# Antibody Fv mutations against a Streptacidiphilus STAS domain

The target is a STAS domain-containing protein from Streptacidiphilus, possibly a single domain of it. The site spans its N-terminal strands, neighbouring strands and loops, and one face of a helix.

Target sequence: MDADPALAVVVLEHGSVAEVLLAGELDVEAAPRLRVAVTQILIDPQVRRIDVDVSLVNFCDSSGLTALIRARVQARGFGVPLCLVRVGPRLRRLLRLTGLWDVLDCTGVEDVP

Starting Fv: VH: QVQLVQSGAEVKKPGSSVKVSCKASGGSFSFLLISWVRQAPGQGLEWMGWILTTLGYTNYAQKFQGRVIITADESSNTAYMELNSLKSEDTAVYYCAKSREKEGPGGLYKVFSFIDIWGQGTMVTVSS VL: DIVLTQTPLSLPVSLGDQASISCRSSQSLLHSDGNTNLHWYLQKPGQSPKLLIYKVSNRFSGVPDRFSGSGSGTDFTLKISRVEAEDLGVYFCSQNYYLYPYTFGAGTKLELK

The two are predicted to dock like this:
């Protein structure tokens, strides 16, 4: 097993809310990993919402953004909202500049009430 | 299989703090969900909170919010629970316990809803 | 918070007896897909708790088939078909409808008459 993968994906089993923690680099190499994770979550019919915690993502490029958008589209196909939570300042800037902040229902670390 | 070994018994005075350790061995310390649960003498079990190791993500029971601090040290494969402002009703056996986890394809980690491994417990006695 | 009420609090038995322990939840633990995060633990004298049954009816690895769990919604039962000396101790039900907070029943002490 590779001891240090570029993106770690951890699913915390909640009843109707699946909490997905992402840590590391969200790029072209990470996209299949995210897709598999979301697929595994959506197979469970008890899931009614997915919260993707991105507070530990330290790099994200255009392929990473595409992977997030595809994950949201995939979840919408099951009638399951997918939201980004705990968005850090660097990723927040990228999401606002690309117009994706509202598309992904983001909340930031500083913006949490 | 992971085993959880806790630090030894402690006797503390009211108003002081205690820090109990929980060392994981026989497996990976990465992405473990480690709970702390206490049991006062002759009483039932009371969940205090948990930490997801590696990421440092924590949740605390409302009753202990502000008094309990749960941490993990990756270099020593050890989780810690610190309880502050001790009172006599904090006299209990304190357990660390981990939820079942599974590493899936591509480094996906899943943490299940149930606890499968418990430490041996640490008796903390608070008396003057 | 979800309260779990166990009955009886003490259950005297003879070896070889059938034993039945009840756990009632203050609100339904049933998810829409039939999944229920209701678990049973045994704490033998002087030992830490050990998992017996997870998600109502699934025996954990190494648990003898004389143990069975059943129930749904708010009412759950642990049965032991033939009590052995190694089964003596305190039985706890627990729930975590979401991954936190966990709550536990007060326990049922299975003891010799």
């Amino acid at each position: 097993m590779d001891a240090d993968p570029a993106l770690a994906v951890v699913v915390l089993e909640h009843g109707s809310v699946a909490e997905v923690l992402l840590a590391g680099e969200l790029d072209v190499e990470a996209a299949p990993r995210l897709r598999v994770a979301v697929t595994q979550i959506l197979i469970d019919p008890q899931v009614r919402r997915i919260d993707v915690d991105v507070s530990l993502v330290n790099f994200c490029d255009s392929s990473g953004l595409t992977a997030l958008i595809r994950a949201r589209v995939q979840a919408r196909g099951f009638g399951v909202p997918l939201c980004l939570v705990r968005v850090g300042p660097r990723l927040r800037r990228l999401l606002r500049l690309t117009g994706l902040w509202d598309v992904l229902d983001c909340t930031g670390v500083e913006d949490v009430p | 299989q992971v085993q959880l070994v806790q630090s030894g018994a402690e006797v503390k005075k009211p108003g002081s703090s205690v820090k109990v350790s929980c060392k994981a061995s026989g497996g990976s310390f990465s992405f473990l969900l480690i709970s702390w649960v206490r049991q006062a003498p002759g009483q039932g079990l009371e969940w205090m909170g948990w930490i997801l190791t590696t990421l440092g993500y924590t949740n605390y029971a409302q009753k202990f919010q502000g008094r309990v601090i749960i941490t993990a040290d990756e270099s020593s494969n050890t989780a810690y629970m610190e309880l502050n402002s001790l009172k006599s009703e904090d006299t209990a056996v304190y357990y660390c316990a981990k939820s079942r986890e599974k590493e899936g394809p591509g480094g996906l980690y899943k943490v299940f809803s149930f606890i499968d491994i418990w430490g041996q417990g640490t008796m903390v006695t608070v008396s003057s | 918070d979800i309260v779990l009420t166990q009955t009886p609090l003490s259950l005297p038995v003879s070896l070889g007896d059938q034993a039945s322990i009840s756990c009632r939840s203050s609100q339904s633990l049933l998810h829409s897909d039939g999944n229920t995060n209701l678990h049973w633990y045994l704490q033998k004298p002087g030992q830490s708790p050990k998992l017996l049954i997870y998600k109502v009816s699934n025996r954990f690895s190494g648990v003898p088939d004389r143990f069975s769990g059943s129930g749904s919604g708010t009412d759950f039962t642990l049965k032991i078909s033939r009590v052995e000396a190694e089964d003596l101790g305190v039985y706890f039900c627990s729930q975590n409808y979401y991954l936190y907070p966990y709550t536990f029943g007060a326990g049922t002490k299975l003891e010799l008459k």

All structures and outcomes here are computed, and none comes from experiment. Numbering is sequential along each chain rather than following an antibody scheme. Each candidate is made from and compared with the template, the best design so far.

## Heavy-chain Leu55→Val and light-chain Tyr100→Leu

Heavy-chain Leu55→Val with light-chain Tyr100→Leu is predicted to be deleterious, and the candidate has no reliable binding pose. In the template, Leu55 of CDR-H2 rests against target Ala23 and Leu56, while Tyr100 makes no consistent target contact. The shorter valine may not reach that hydrophobic patch, but either mutation could be responsible.

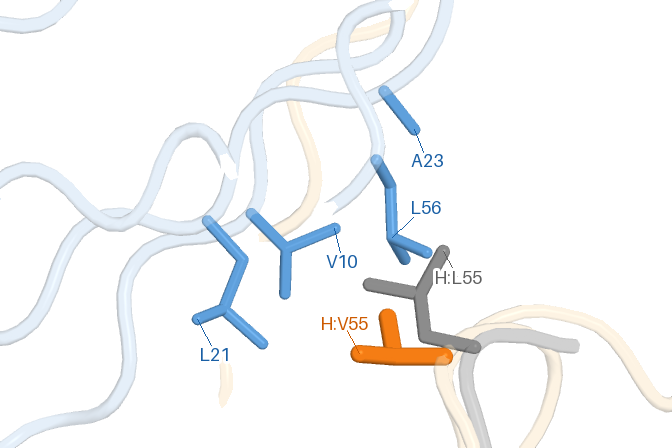
Heavy-chain Leu55→Val overlaid on the template pose near target Ala23 and Leu56, with the old side chain gray, the new one orange and target residues blue. These views use one predicted model apiece and draw its polar contacts as dashes; the text follows the consensus of the predictions, so the two can differ.

## Heavy-chain Leu52→Phe

With heavy-chain Leu52→Phe, the design ranks lower and cannot be placed with confidence. This CDR-H2 leucine only grazes target Val10, Leu12 and Leu21. Although the surroundings are hydrophobic, they may leave too little room for a rigid ring.

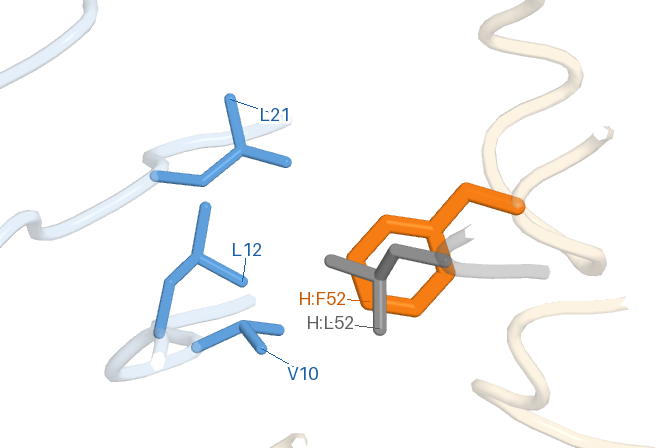
Heavy-chain Leu52→Phe with target Val10, Leu12 and Leu21.

## Light-chain Leu99→His

Light-chain Leu99→His, in CDR-L3, is predicted to be neutral, so leucine stays. Both residues lie against target Leu12, Glu13 and His14, and histidine adds hydrogen bonds to the Leu12 and Glu13 backbone. These bonds may only repay the cost of removing water from a polar ring.

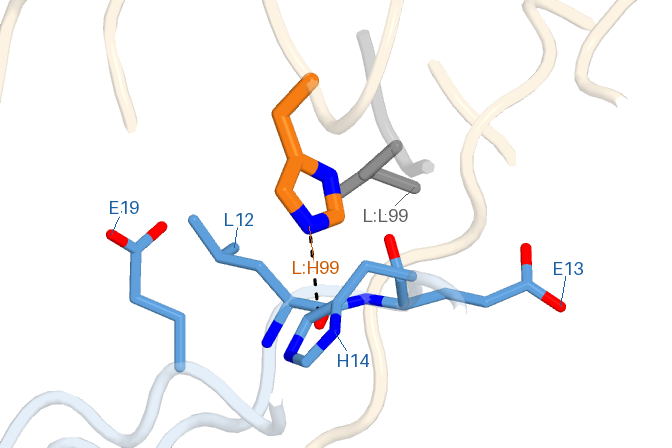
Light-chain Leu99→His with target Leu12, Glu13, His14 and Glu19.

## Heavy-chain Leu55→Ile and Tyr57→Phe

The modelled interface deteriorates with heavy-chain Leu55→Ile and Tyr57→Phe, leaving the pose uncertain. In the template, these CDR-H2 residues cover target Ala23 and Leu56, and Leu21 and Arg86, respectively. Altered branching or the missing hydroxyl could disturb this fit.

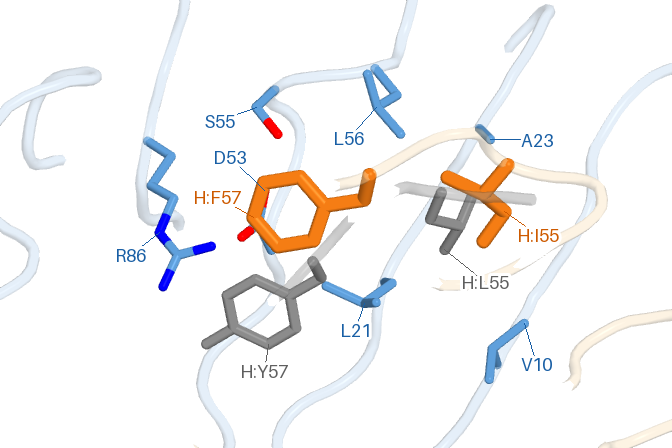
Heavy-chain Leu55→Ile and Tyr57→Phe with target Leu21, Ala23, Leu56 and Arg86.

## Heavy-chain Glu103→Phe and light-chain Ser32→Ile

For heavy-chain Glu103→Phe with light-chain Ser32→Ile, the predicted effect is negative, and no dependable pose emerges. Glu103 of CDR-H3 has no regular target partner, and Ser32 of CDR-L1 only brushes target Arg48. Both become hydrophobic, but the contacts do not explain the result.

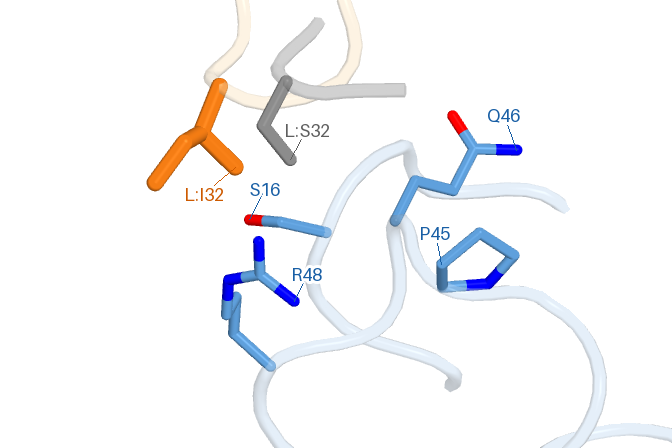
Light-chain Ser32→Ile with target Ser16, Gln46 and Arg48.

## Heavy-chain Phe31→Met and Tyr57→Arg

The candidate carrying heavy-chain Phe31→Met and Tyr57→Arg ranks lower, with its placement unresolved. Phe31 of CDR-H1 ordinarily covers target Ala8 and Val10. Flexible chains replace both rings, and arginine may bring positive charge close to target Arg86; their effects cannot be separated.

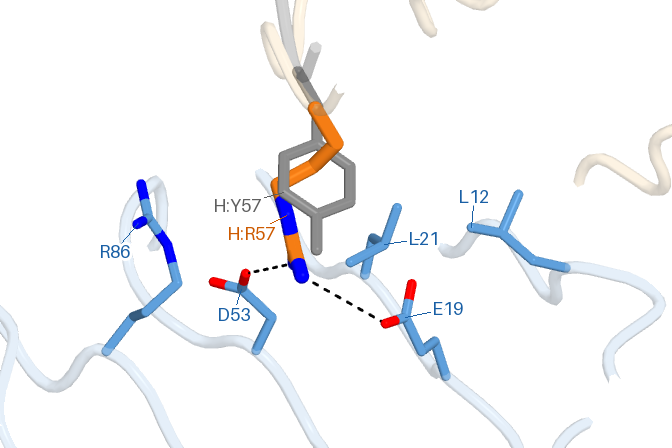
Heavy-chain Tyr57→Arg with target Glu19, Leu21, Asp53 and Arg86.

## Heavy-chain Phe31→Tyr and Glu103→Pro

Heavy-chain Phe31→Tyr with Glu103→Pro has a negative predicted effect and yields no trustworthy pose. Tyrosine adds a hydroxyl to the ring that meets target Ala8 and Val10. Proline replaces a residue with no lasting contact, but could constrain the CDR-H3 backbone. Neither mutation is isolated.

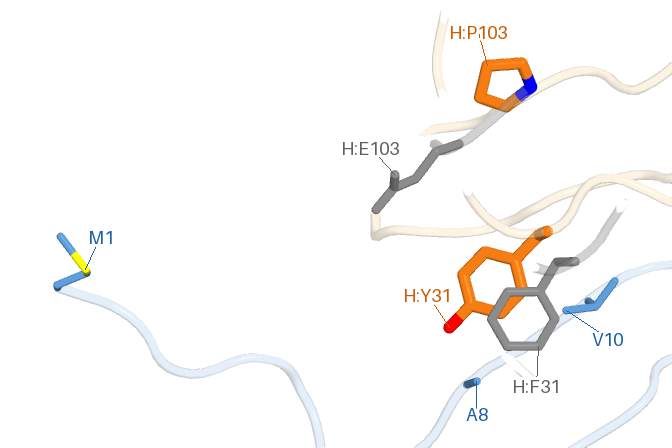
Heavy-chain Phe31→Tyr and Glu103→Pro with target Met1, Ala8 and Val10.

## Heavy-chain Gly107→Ile and Leu108→Phe

Together, heavy-chain Gly107→Ile and Leu108→Phe are predicted to be deleterious, and the docking becomes uncertain. In the template's CDR-H3, Gly107 skims target Val9 and Arg33, while Leu108 sits between strand residues Val9 and Val11 and helix residues Ala37 and Gln40. Added bulk may crowd this groove, or the loop may need glycine's flexibility.

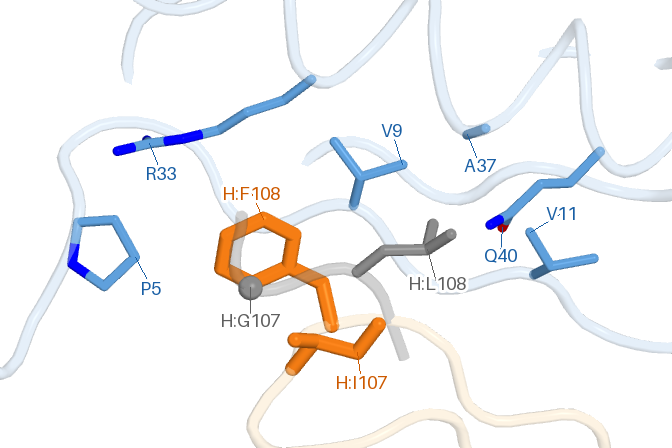
Heavy-chain Gly107→Ile and Leu108→Phe with target Val9, Val11, Arg33, Ala37 and Gln40.

## Heavy-chain Phe31→Trp and Tyr57→Phe

Combining heavy-chain Phe31→Trp and Tyr57→Phe lowers the rank and leaves no well-defined complex. The ring beside target Ala8 and Val10 grows, and the one beside Leu21 and Arg86 loses its hydroxyl. Both candidates containing Phe57 rank lower, but each carries another mutation.

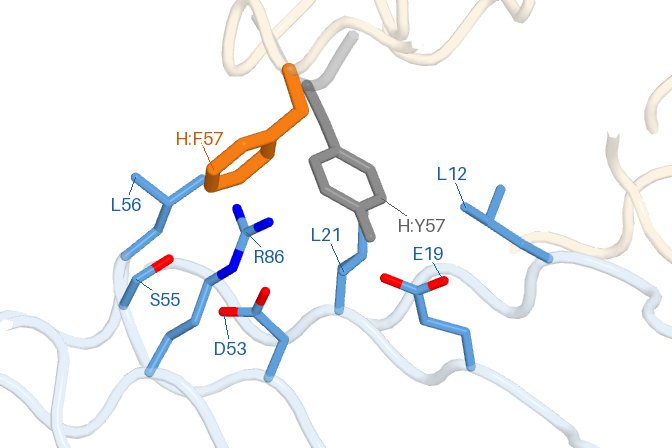
Heavy-chain Tyr57→Phe overlaid on the template pose near target Leu21, Leu56 and Arg86.

## Heavy-chain Lys110→Phe and light-chain Leu99→Arg

With heavy-chain Lys110→Phe and light-chain Leu99→Arg, the modelled interface improves, and this candidate becomes the template. Lys110 has only marginal contact with target Val11 and Glu13, whereas phenylalanine settles against Val11. Arg99 keeps leucine's packing with target Leu12 and His14, gives up that with Glu13, and adds a backbone hydrogen bond to His14 and a salt bridge to Glu19. Light-chain His31 also meets target Ser16. Hydrophobic burial and charge pairing could each contribute.

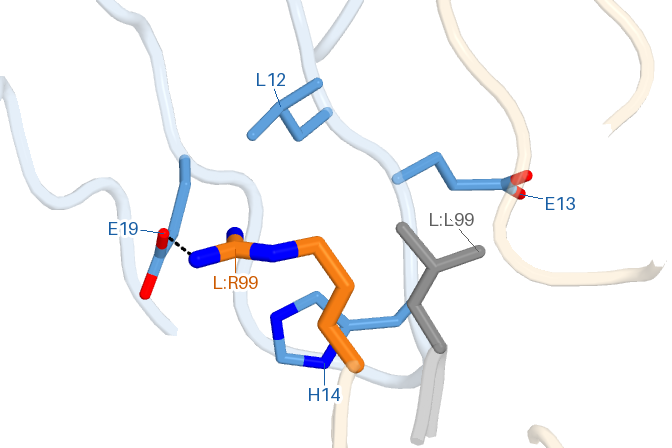
Light-chain Leu99→Arg with target Leu12, Glu13, His14 and Glu19.

## Heavy-chain Phe31→Gly

Heavy-chain Phe31→Gly ranks lower, with no convincing pose. Glycine removes the side chain covering target Ala8 and Val10 and makes the loop more flexible. As the sole mutation, it suggests that this packing helps anchor the Fv.

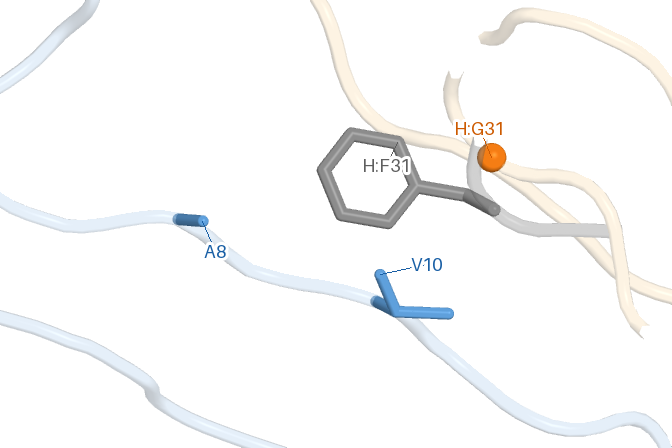
Heavy-chain Phe31→Gly with target Ala8 and Val10.

## Heavy-chain Leu108→Asn and Tyr109→Thr

The predicted effect of heavy-chain Leu108→Asn with Tyr109→Thr is negative, and the pose shifts. Leu108 here contacts target Val9, Val36 and Ala37; asparagine instead lies against Ala8 and hydrogen-bonds to the Leu7 and Val9 backbone. Tyr109 covers target Val10 and pairs backbone to backbone with Val9 and Val11, whereas threonine merely packs against Val9.

Heavy-chain Phe110 takes over that pairing, and heavy-chain Trp50 gains target Leu12. However, heavy-chain Phe31 loses its packing with Val10, Phe110 its packing with Val11, and Val111 its backbone bond to Val11. The loop appears to slip along the target strand, perhaps for lack of hydrophobic anchors.

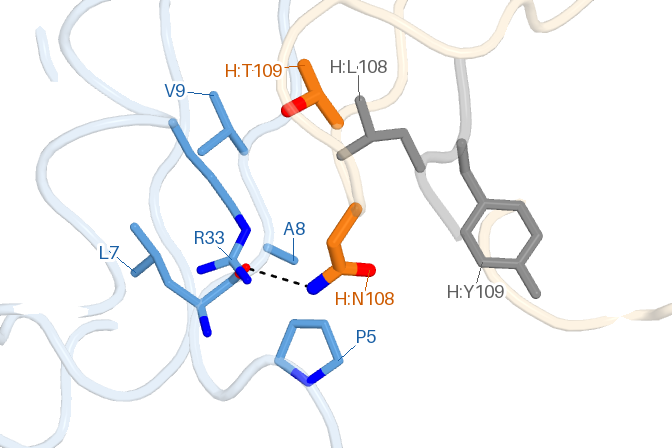
Heavy-chain Leu108→Asn and Tyr109→Thr near target Leu7, Ala8 and Val9, with the template overlaid on the new pose.

## Heavy-chain Phe110→Lys and light-chain Arg99→Trp

Heavy-chain Phe110→Lys with light-chain Arg99→Trp is predicted to be strongly deleterious, and no reliable pose remains. The mutations remove the ring on target Val11 and the charge paired with Glu19. This candidate differs from the starting design, which does dock, only by Trp99, suggesting that tryptophan is too bulky beside target Leu12 and His14.

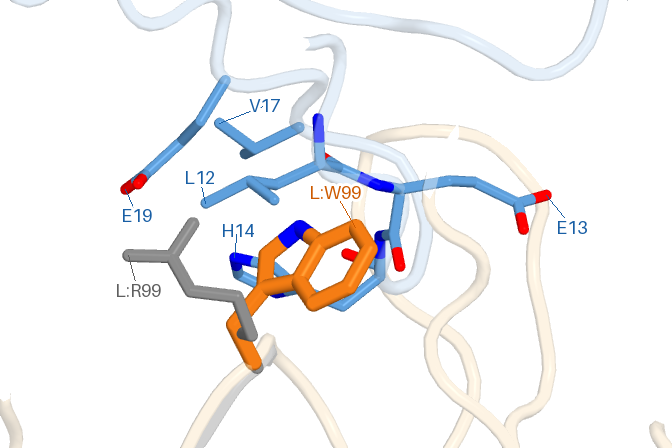
Light-chain Arg99→Trp overlaid on the template pose near target Leu12, His14 and Glu19.

## Heavy-chain Tyr57→Trp and Val111→Ile

Heavy-chain Tyr57→Trp with Val111→Ile is predicted to be beneficial, and both are carried forward. Trp57 keeps target Leu21 and exchanges Arg86 for Leu12 and Leu56. Ile111 retains the backbone bonds to target Val11 and Glu13 and the contact with Leu12, while also reaching Val10. Both plausibly cover more of the hydrophobic sheet, though their shares are unknown.

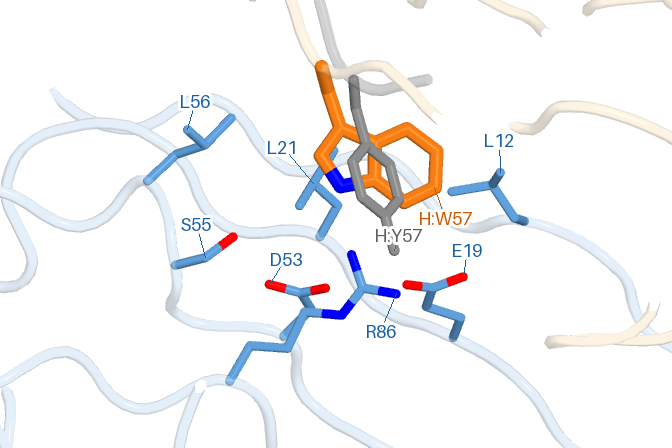
Heavy-chain Tyr57→Trp with target Leu12, Leu21, Leu56 and Arg86.

## Heavy-chain Leu108→Ile

With heavy-chain Leu108→Ile, the design ranks far higher and becomes the template. Leucine contacts target Val9, Val11, Ala37 and Gln40 in this comparison; isoleucine contacts Val9, Val36 and Ala37. Its β-branched shape may fit the groove better or steady the extended loop. Leucine also reaches Val36 in an earlier model, so contacts alone do not explain the size of the gain.

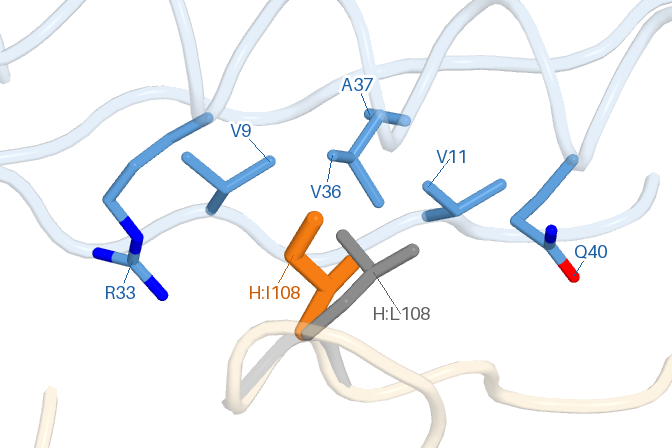
Heavy-chain Leu108→Ile with target Val9, Val11, Val36, Ala37 and Gln40.

## Heavy-chain Phe31→Tyr and Tyr109→Phe

Heavy-chain Phe31→Tyr with Tyr109→Phe leaves the rank about the same and is not retained. Position 31 still covers target Ala8 and Val10, and position 109 keeps its Val10 packing and backbone pairing with Val9 and Val11. Light-chain Asp33 gains a salt bridge to target Arg48, while heavy-chain Ser113 loses a hydrogen bond to Glu13. The rings seem to matter more than their hydroxyls.

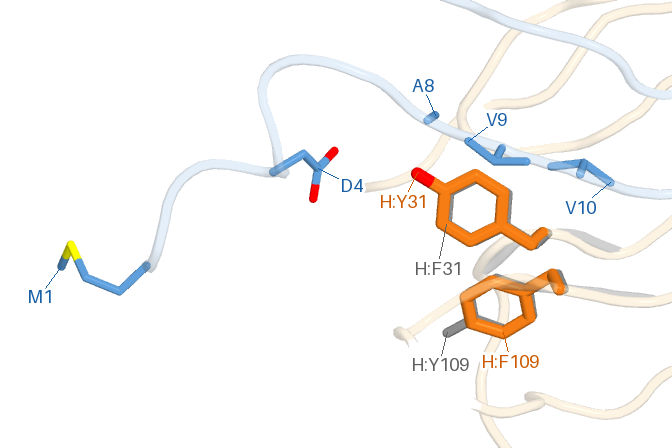
Heavy-chain Phe31→Tyr and Tyr109→Phe with target Ala8, Val9 and Val10.

## Final design and target preferences

The best design carries heavy-chain Tyr57→Trp, Leu108→Ile, Lys110→Phe and Val111→Ile, with light-chain Leu99→Arg. It ranks far higher than the start, and its interface is predicted with confidence.

Final Fv: VH: QVQLVQSGAEVKKPGSSVKVSCKASGGSFSFLLISWVRQAPGQGLEWMGWILTTLGWTNYAQKFQGRVIITADESSNTAYMELNSLKSEDTAVYYCAKSREKEGPGGIYFIFSFIDIWGQGTMVTVSS VL: DIVLTQTPLSLPVSLGDQASISCRSSQSLLHSDGNTNLHWYLQKPGQSPKLLIYKVSNRFSGVPDRFSGSGSGTDFTLKISRVEAEDLGVYFCSQNYYRYPYTFGAGTKLELK

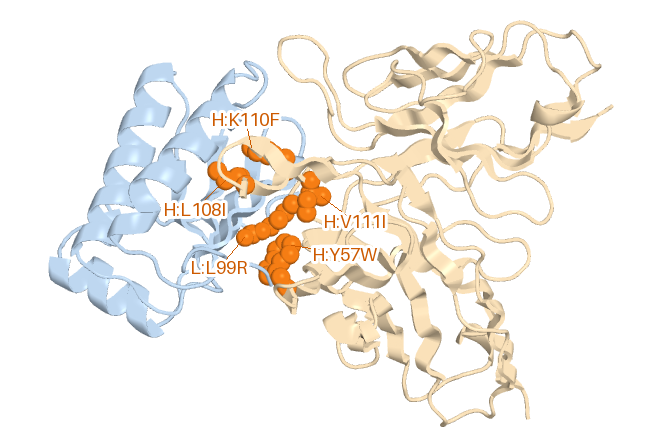
The final complex, with the target pale blue, the Fv pale orange and side chains that differ from the start as orange spheres.

The predictions favor a CDR-H3 that extends the target's sheet, with heavy-chain positions 109 and 111 pairing with the backbone of Val9, Val11 and Glu13. The clearest side-chain preference is heavy-chain Ile108, against target Val9, Val36 and Ala37. Nearby, the backbone of heavy-chain Gly106 and Gly107 hydrogen-bonds to target Arg33.

Hydrophobic heavy-chain residues cover the sheet: phenylalanine or tyrosine at 31 and 109 over target Val10, Leu55 at Ala23, and Trp57 across Leu12, Leu21 and Leu56. Phe110 meets target Val11 and Ile111 meets Val10, although these two and Trp57 are supported only by paired mutations.

At the polar edge, light-chain Lys55 and heavy-chain Ser113 engage target Glu13. Light-chain position 99 accepts leucine, histidine or arginine, but in the final model Arg99 lacks its Glu19 salt bridge and lies near the like charge of target Arg86, so its value is uncertain.

The predictions disfavor glycine at heavy-chain 31, phenylalanine at heavy-chain 52 and tryptophan at light-chain 99, as well as making heavy-chain 107 and 108 both bulkier, or 108 and 109 both small and polar.